# Substitutions in an antibody against a PadR regulator

The starting design is an antibody Fv modelled against a PadR-family transcriptional regulator from Tissierella.

Target sequence: MISSQLLKGVLDSCILKIVSCKETYGYLIVQELNDLGLEIQEGTVYPILLRLEKKGFLKSERRTSDIGPVRKYLSITDEGLKEIERFKDEWSILENIVDKIMDIEV

Starting design: VH: QVQLVQSGAEVKKPGASVKVSCKGSGYTFTSYKIHWVRQAPGQRLEWIGEIRPLGRSTKYNQKFKGRVTLTVDISASTAYMELSSLRSEDTAVYYCARLYVRIEQRESIWGQGTLVTVSS VL: DVVMTQSPLSLPVTPGEPASISCRSSQSLVDDFADEILNWYLQKPGQSPQLLIYGADIRASGVPDRFSGSGSGTDFTLKISRVEAEDVGVYYCMQERHEPPTFGQGTKVEIK

Backbone model:
Amino acid sequence: MISSQLLKGVLDSCILKIVSCKETYGYLIVQELNDLGLEIQEGTVYPILLRLEKKGFLKSERRTSDIGPVRKYLSITDEGLKEIERFKDEWSILENIVDKIMDIEV
Amino acid sequence: QVQLVQSGAEVKKPGASVKVSCKGSGYTFTSYKIHWVRQAPGQRLEWIGEIRPLGRSTKYNQKFKGRVTLTVDISASTAYMELSSLRSEDTAVYYCARLYVRIEQRESIWGQGTLVTVSS
Amino acid sequence: DVVMTQSPLSLPVTPGEPASISCRSSQSLVDDFADEILNWYLQKPGQSPQLLIYGADIRASGVPDRFSGSGSGTDFTLKISRVEAEDVGVYYCMQERHEPPTFGQGTKVEIK
Repeated sequence: MISSQLLKGVLDSCILKIVSCKETYGYLIVQELNDLGLEIQEGTVYPILLRLEKKGFLKSERRTSDIGPVRKYLSITDEGLKEIERFKDEWSILENIVDKIMDIEV
Repeated sequence: QVQLVQSGAEVKKPGASVKVSCKGSGYTFTSYKIHWVRQAPGQRLEWIGEIRPLGRSTKYNQKFKGRVTLTVDISASTAYMELSSLRSEDTAVYYCARLYVRIEQRESIWGQGTLVTVSS
Repeated sequence: DVVMTQSPLSLPVTPGEPASISCRSSQSLVDDFADEILNWYLQKPGQSPQLLIYGADIRASGVPDRFSGSGSGTDFTLKISRVEAEDVGVYYCMQERHEPPTFGQGTKVEIK
């Protein structure tokens, strides 16, 4: 289990990457995260989606059947794709630093 | 082709244990939970529990608390359900499944079912 | 546990005619995204269940458009616009909003 403090700062980018793979909606994002082991609640994911949309990294469209619920579908923007690449670079640097520190002999 | 293939039918006496296997193929085993569901004759489907292979975390239906154990062998891409202290009312078809849809696959995937018969 | 109640439990149908199955939950199935966390499965004779509808109204992959789902909150409906011989079997609704996930009793659809 990964602590919420350790996830802070990376979860936005993980969610953004998930949205980039295929058009989706909130429930499916939560399912993807939980199956991978992140165990994130809807209440945590929903504000992140709103923040990512406000930043212009993803966009939404509401769709429904005539008598079904209105569902908000999410997809990636060009700026979102750029942000994913920026984060991948940053993560690579961080991973290398953390691995070197964890390998220090004491 | 995503597949879940289960072990064969079992006949058990009351008080015994049974262990059903579920081998996944055609997908990354550690990326998906495996759920277990049973169906007794003439009864509705009943969720038993789930296991996440990565990290081996489990959740159980409280009805089966203390009698069911879910495990995985990641190297064999196989999940197991063990049910102990068997009773005649445990006679059912037991399924493993990727029960919920995922973004990349908008369908559920079920094993073929394993009949477990508990009789004296 | 959330109780799922289906009606009817037995549904004899004439091929080419519409069919409708009702499912009621003892608790709301709405999540924080305002999505309805209700699925429909078909278990054909001698087969494992297969997903027909998820999210109350979304057809799963490969499901014909004669199947449609609707409803919200606690009341849901599965409709088959024109029943075909291959549609026989037992239909289950299932909720995954609340732990543990629970299934309805099933509705046996058969050709009369």

With each chain numbered sequentially, heavy-chain CDR-H3 lies against the target helix bearing L28, E32 and D35, while CDR-H2 reaches the loop beyond. Light-chain CDR-L1 sits near target E42 and Y46, CDR-L2 near target R71, and CDR-L3 near target Y27. All structures and outcomes here are computed, not measured, and real binding may differ.

## Round 1: heavy-chain R102N/light-chain Y54F

Q: Does this pair impair binding to the target?

A: Yes, predicted binding falls sharply. Heavy-chain R102 forms salt bridges with target E32 and D35, whereas light-chain Y54 only grazes target Y25. Losing the positive charge is a plausible cause, but the variant has no reliable pose and neither substitution is isolated.

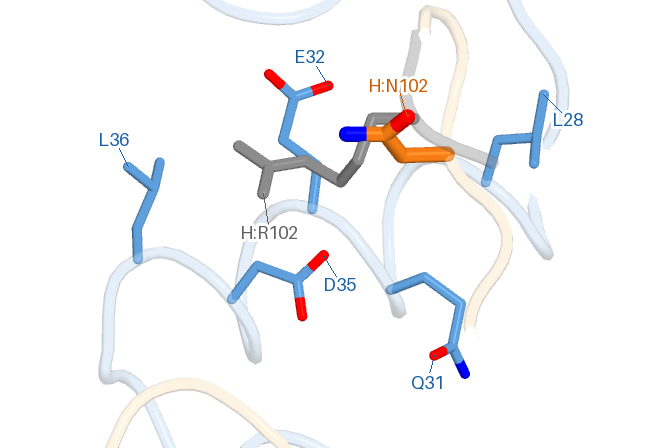
Heavy-chain R102N, old side chain gray and new orange, with target L28, Q31, E32, D35 and L36 in blue. Dashes in these pictures mark polar contacts in a single prediction; the text goes by what most predictions agree on, which may be fewer bonds.

## Round 2: heavy-chain I103S

Q: Is I103S a good or bad idea for binding?

A: Bad: predicted binding drops steeply. In CDR-H3, isoleucine rests against target K22, T24, L28 and E32. Small, polar serine probably cannot cover that surface, though the variant's placement is uncertain.

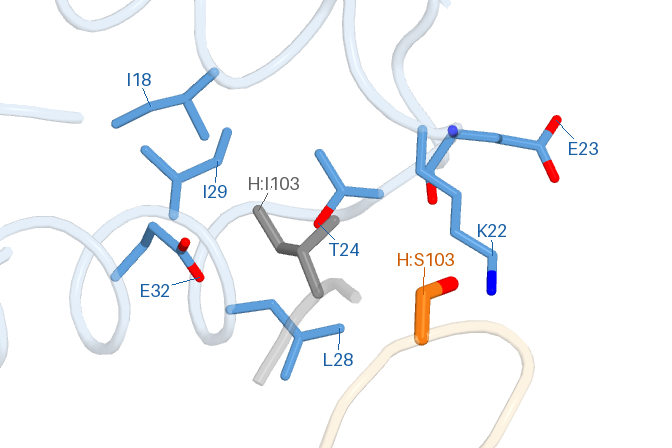
Heavy-chain I103S, laid onto the earlier pose, with target I18, K22, T24, L28 and E32.

## Round 3: light-chain Y54V/E96H

Q: Predict the consequence of Y54V/E96H for target engagement.

A: Probably much weaker engagement. Light-chain E96 lies against target Y27 and hydrogen-bonds to it, while framework Y54 hardly meets the target. Histidine may disrupt that bond, but no dependable pose emerges, and valine could also contribute.

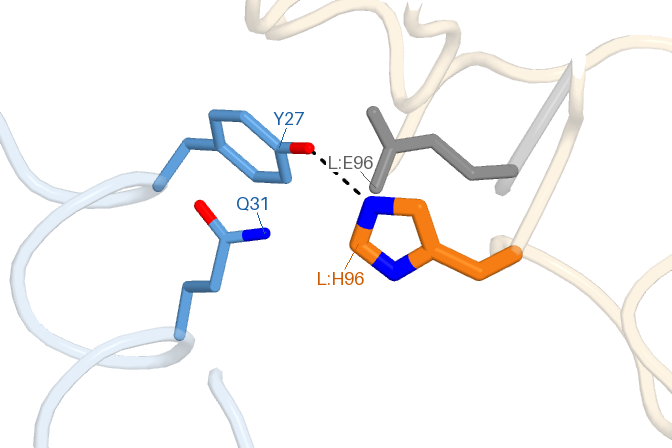
Light-chain E96H with target Y27 and Q31.

## Round 4: light-chain A34Y/I58D

Q: Is A34Y/I58D neutral as far as binding goes?

A: No, it is predicted to be very detrimental. Light-chain I58 sits against target Y25 and R71, and light-chain A34 brushes target P69. Aspartate sacrifices nonpolar surface and tyrosine may crowd the loop, but without a settled pose both explanations are guesses.

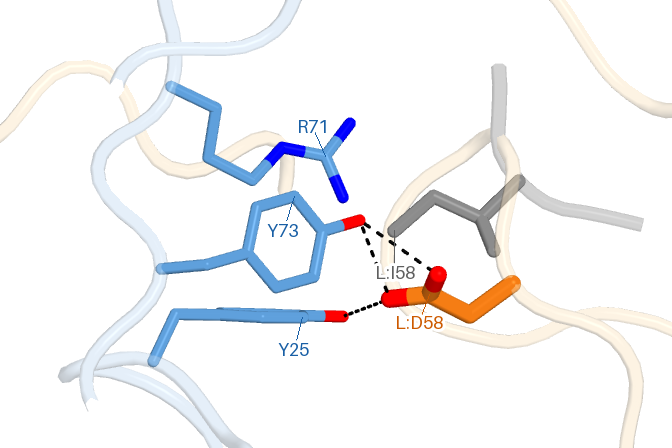
Light-chain I58D with target Y25, R71 and Y73.

## Round 5: light-chain D31N/D32M

Q: Suppose D31N/D32M is introduced. What happens to binding?

A: It is predicted to improve greatly. Both CDR-L1 aspartates sit near the negative charge of target E42. Afterwards, light-chain N31 makes only faint contact, while M32 hydrogen-bonds through its backbone to target E42 and nestles against E42, G43 and Y46. Light-chain F33 also reaches target L49. Less repulsion and better packing probably combine, and the pair is carried forward as the current lead.

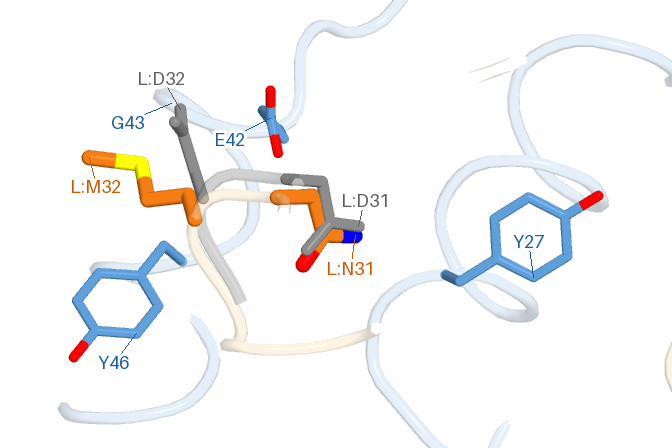
Light-chain D31N/D32M with target Y27, E42, G43 and Y46.

## Round 6: heavy-chain I103E

Q: Is I103E likely to make the binder stickier?

A: No, it is expected to be far less sticky. Isoleucine's packing against target K22, T24, L28 and E32 disappears, leaving a backbone hydrogen bond to K22. Heavy-chain R102 also loses target D35. As with serine, a polar side chain seems ill-suited here.

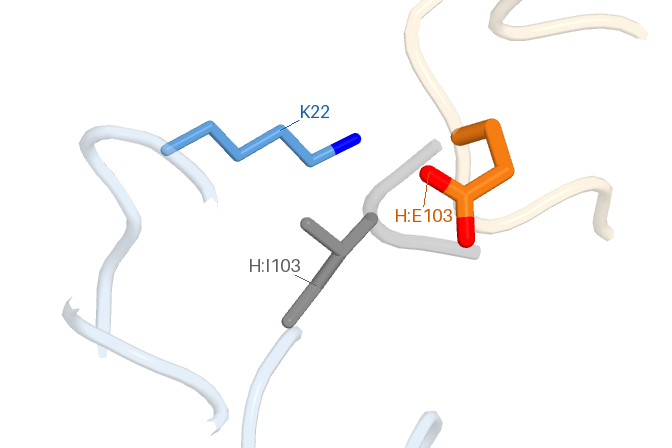
Heavy-chain I103E with target K22, the old binder laid onto the new pose.

## Round 7: heavy-chain Y100Q/light-chain F33L

Q: Does this combination impair binding?

A: Yes, severely, in the prediction. Light-chain F33 fills a site lined by target G26, V30, E42, V45, Y46 and L49, while heavy-chain Y100 only skims target Y27 and Q31. Leucine may underfill the site, but the pose is uncertain and either substitution could matter.

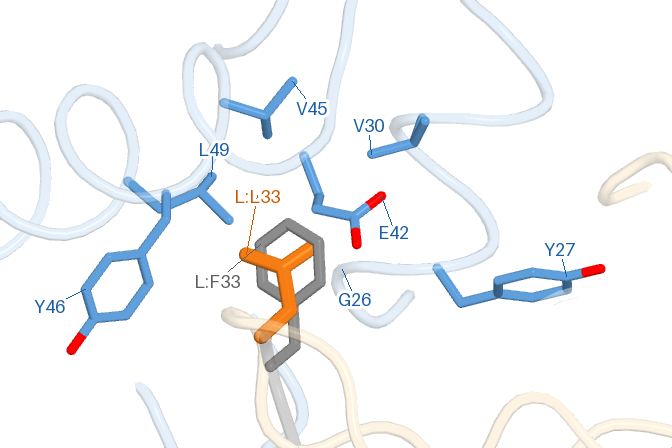
Light-chain F33L with target G26, V30, E42, V45, Y46 and L49.

## Round 8: heavy-chain Y32T/light-chain F33Y

Q: Y32T/F33Y: good idea or bad idea?

A: Bad idea; computed binding plunges. Tyrosine's hydroxyl may fit poorly in the largely nonpolar site around light-chain F33. Heavy-chain Y32 scarcely meets target D35, yet its replacement cannot be excluded as a cause, and no trustworthy pose results.

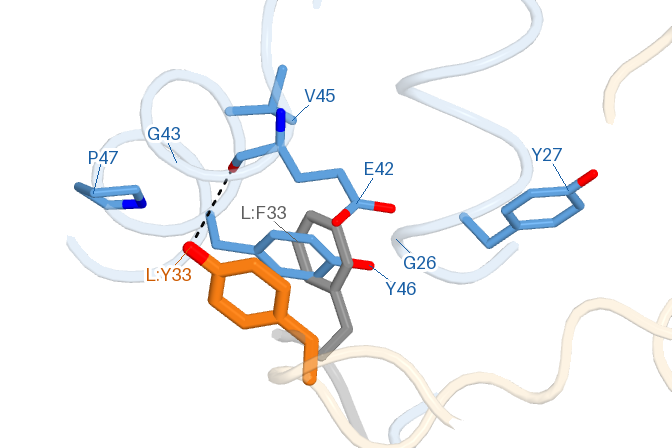
Light-chain F33Y with target G26, Y27, E42, V45 and Y46.

## Round 9: light-chain D35F

Q: Predict how D35F affects target engagement.

A: Weaker engagement is expected. Aspartate touches target Y25 and Y27 and hydrogen-bonds to the Y27 backbone. Phenylalanine keeps the packing and adds target R71, but cannot form that bond. Light-chain E36 and I58 also lose target P69 and R71, respectively. Extra bulk apparently does not compensate.

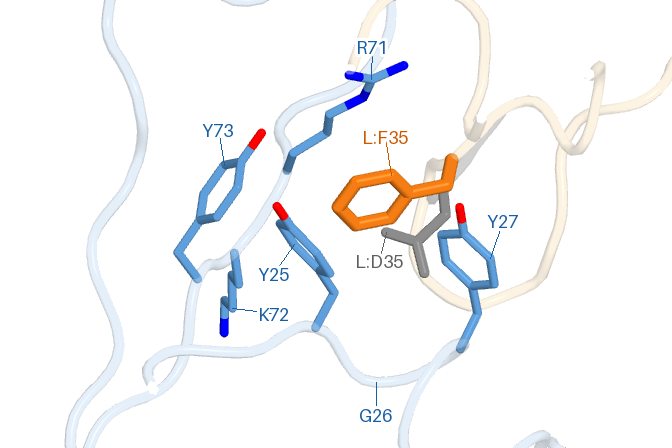
Light-chain D35F with target Y25, G26, Y27 and R71.

## Round 10: heavy-chain R102N/light-chain N31H

Q: Is this pair a neutral change for binding?

A: No, it is modelled as highly detrimental. Light-chain N31 merely brushes target Y27 and E42, whereas heavy-chain R102 pairs with target E32 and D35. The echo of round 1 suggests the arginine matters, though again it changes alongside another residue and the pose is unresolved.

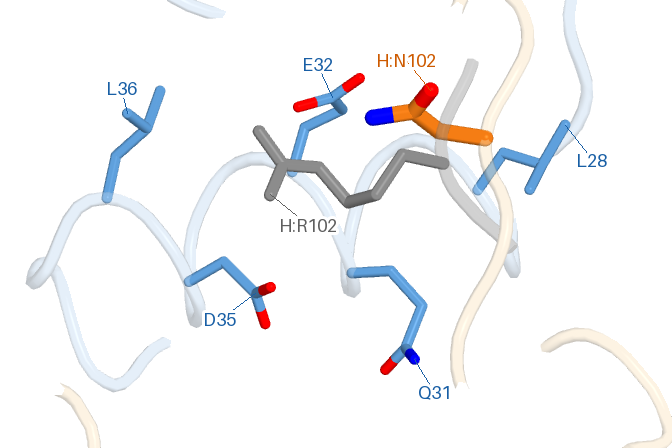
Heavy-chain R102N, laid onto the earlier pose, with target L28, Q31, E32, D35 and L36.

## Round 11: heavy-chain E104L

Q: Suppose the binder receives E104L. What happens to binding?

A: It is expected to improve. Glutamate lies near the like charge of target E32; leucine instead leans on target K22, and neighboring heavy-chain I103 trades target K22 for I18. Replacing repulsion with packing probably helps. E104L joins the current lead.

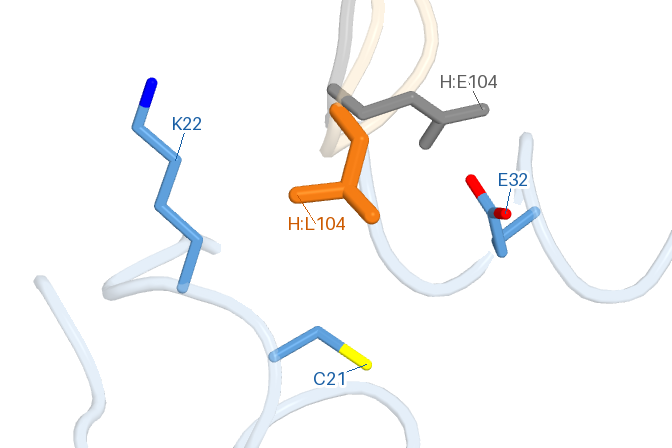
Heavy-chain E104L with target C21, K22 and E32.

## Round 12: heavy-chain Y100E

Q: Is Y100E likely to make the binder stickier?

A: No, much less sticky, by prediction. Tyrosine's slight contacts do not explain so large a loss. Glutamate grazes target D35, heavy-chain K33 loses its backbone hydrogen bond to that residue, and heavy-chain R52 loses packing on target D35 and G37. Charge repulsion may be shifting the interface.

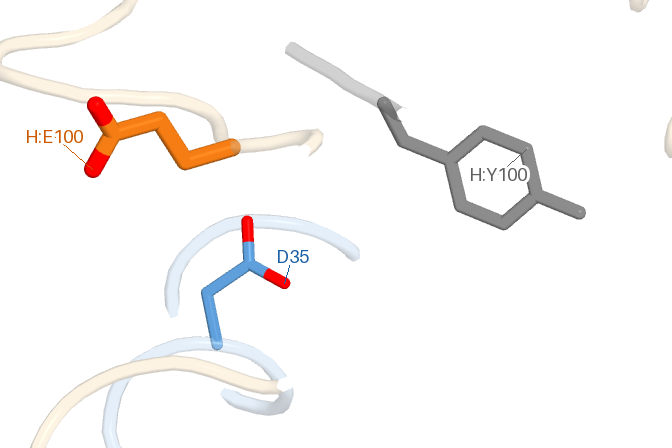
Heavy-chain Y100E with target D35, the old binder laid onto the new pose.

## Round 13: light-chain F33Q

Q: Does F33Q impair binding?

A: Yes, predicted binding is impaired. Of phenylalanine's broad contact, including target V30, V45 and L49, glutamine retains only target Y46. New hydrogen bonds elsewhere apparently cannot replace a well-fitted nonpolar ring, a reading consistent with the leucine and tyrosine variants.

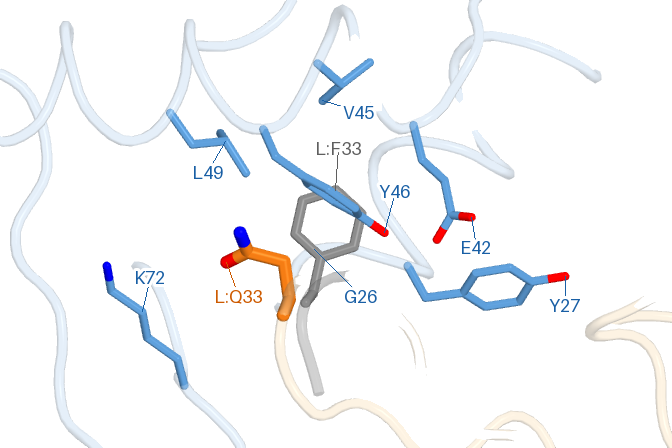
Light-chain F33Q with target G26, E42, V45, Y46 and L49.

## Round 14: heavy-chain S57K

Q: Is S57K a good idea or a bad one?

A: Neither, really; predicted binding holds about steady. Serine hardly reaches target E39, while lysine forms a salt bridge with it. The cost of ordering and desolvating lysine may cancel the gain. The current lead keeps serine.

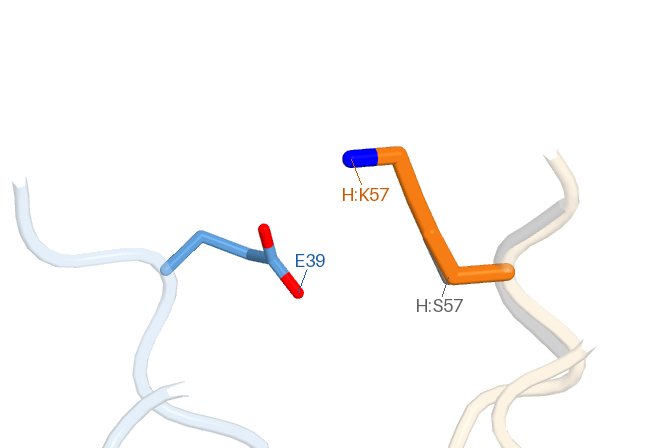
Heavy-chain S57K with target E39.

## Round 15: heavy-chain R102E/light-chain D57S

Q: Predict this pair's effect on engagement.

A: Far weaker engagement is expected. Heavy-chain E102 barely reaches target E32, and arginine's salt bridges to target E32 and D35 are gone. Light-chain D57S exchanges a salt bridge with target R71 for a hydrogen bond. Charge reversal beside an acidic helix is the likelier cause, but both may contribute.

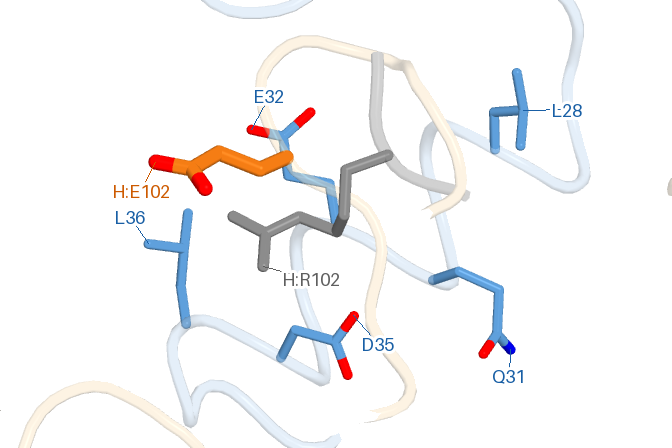
Heavy-chain R102E with target L28, Q31, E32, D35 and L36.

## Round 16: light-chain G55Q/E96V

Q: Is G55Q/E96V neutral for binding?

A: No, it is predicted to be detrimental. Light-chain Q55 keeps the backbone hydrogen bond to target R71 and adds contact with target Y25 and Y27. Valine, however, loses glutamate's hydrogen bond and close packing with target Y27. That loss would also fit round 3, though neither round isolates it.

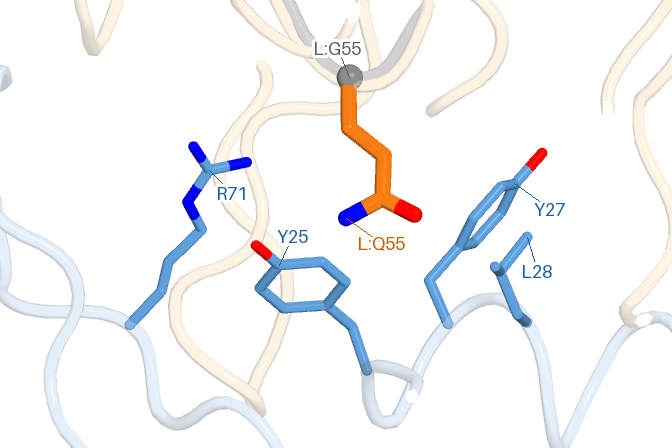
Light-chain G55Q with target Y25, Y27, L28 and R71.

## Round 17: heavy-chain R52Q/G55T

Q: Suppose R52Q/G55T is introduced. How does binding respond?

A: It is predicted to improve. In CDR-H2, arginine pairs with target E39 and hydrogen-bonds to the target N34 backbone. Glutamine instead bonds to the backbone of target D35 and L36, while threonine touches target G37 where glycine has no steady contact. A closer fit at the helix end may outweigh the lost salt bridge. Both are kept, with their separate effects unknown.

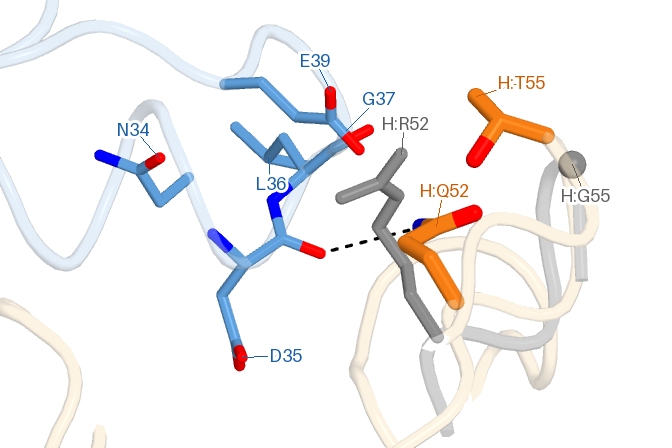
Heavy-chain R52Q/G55T with target N34, D35, L36, G37 and E39.

## What this target wants

The highest-ranked variant combines light-chain D31N/D32M with heavy-chain R52Q/G55T/E104L and is predicted to bind far better than the start.

Final design: VH: QVQLVQSGAEVKKPGASVKVSCKGSGYTFTSYKIHWVRQAPGQRLEWIGEIQPLTRSTKYNQKFKGRVTLTVDISASTAYMELSSLRSEDTAVYYCARLYVRILQRESIWGQGTLVTVSS VL: DVVMTQSPLSLPVTPGEPASISCRSSQSLVNMFADEILNWYLQKPGQSPQLLIYGADIRASGVPDRFSGSGSGTDFTLKISRVEAEDVGVYYCMQERHEPPTFGQGTKVEIK

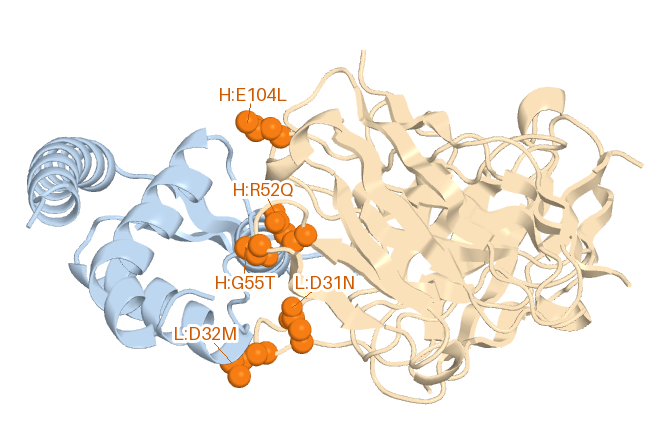
The final complex, target pale blue and binder pale orange, with side chains that differ from the start as orange spheres.

On the heavy chain, the predictions favor positive R102 facing target E32 and D35, followed by nonpolar I103 and L104, with Y100 retained. Uncharged Q52 and T55 together suit the turn around target G37.

On the light chain, they favor the phenyl ring of F33 against target V30, V45, Y46 and L49, the uncharged N31 and M32 pair near target E42, and D35 hydrogen-bonding to the target Y27 backbone. Paired substitutions more tentatively support light-chain E96 beside target Y27, and light-chain D57 and I58 beside target R71.

The predictions disfavor acidic side chains near target E32, D35 and E42, polar replacements at heavy-chain I103 or light-chain F33, and trading the light-chain D35 hydrogen bond for bulk. An added salt bridge to target E39 brings no clear predicted benefit.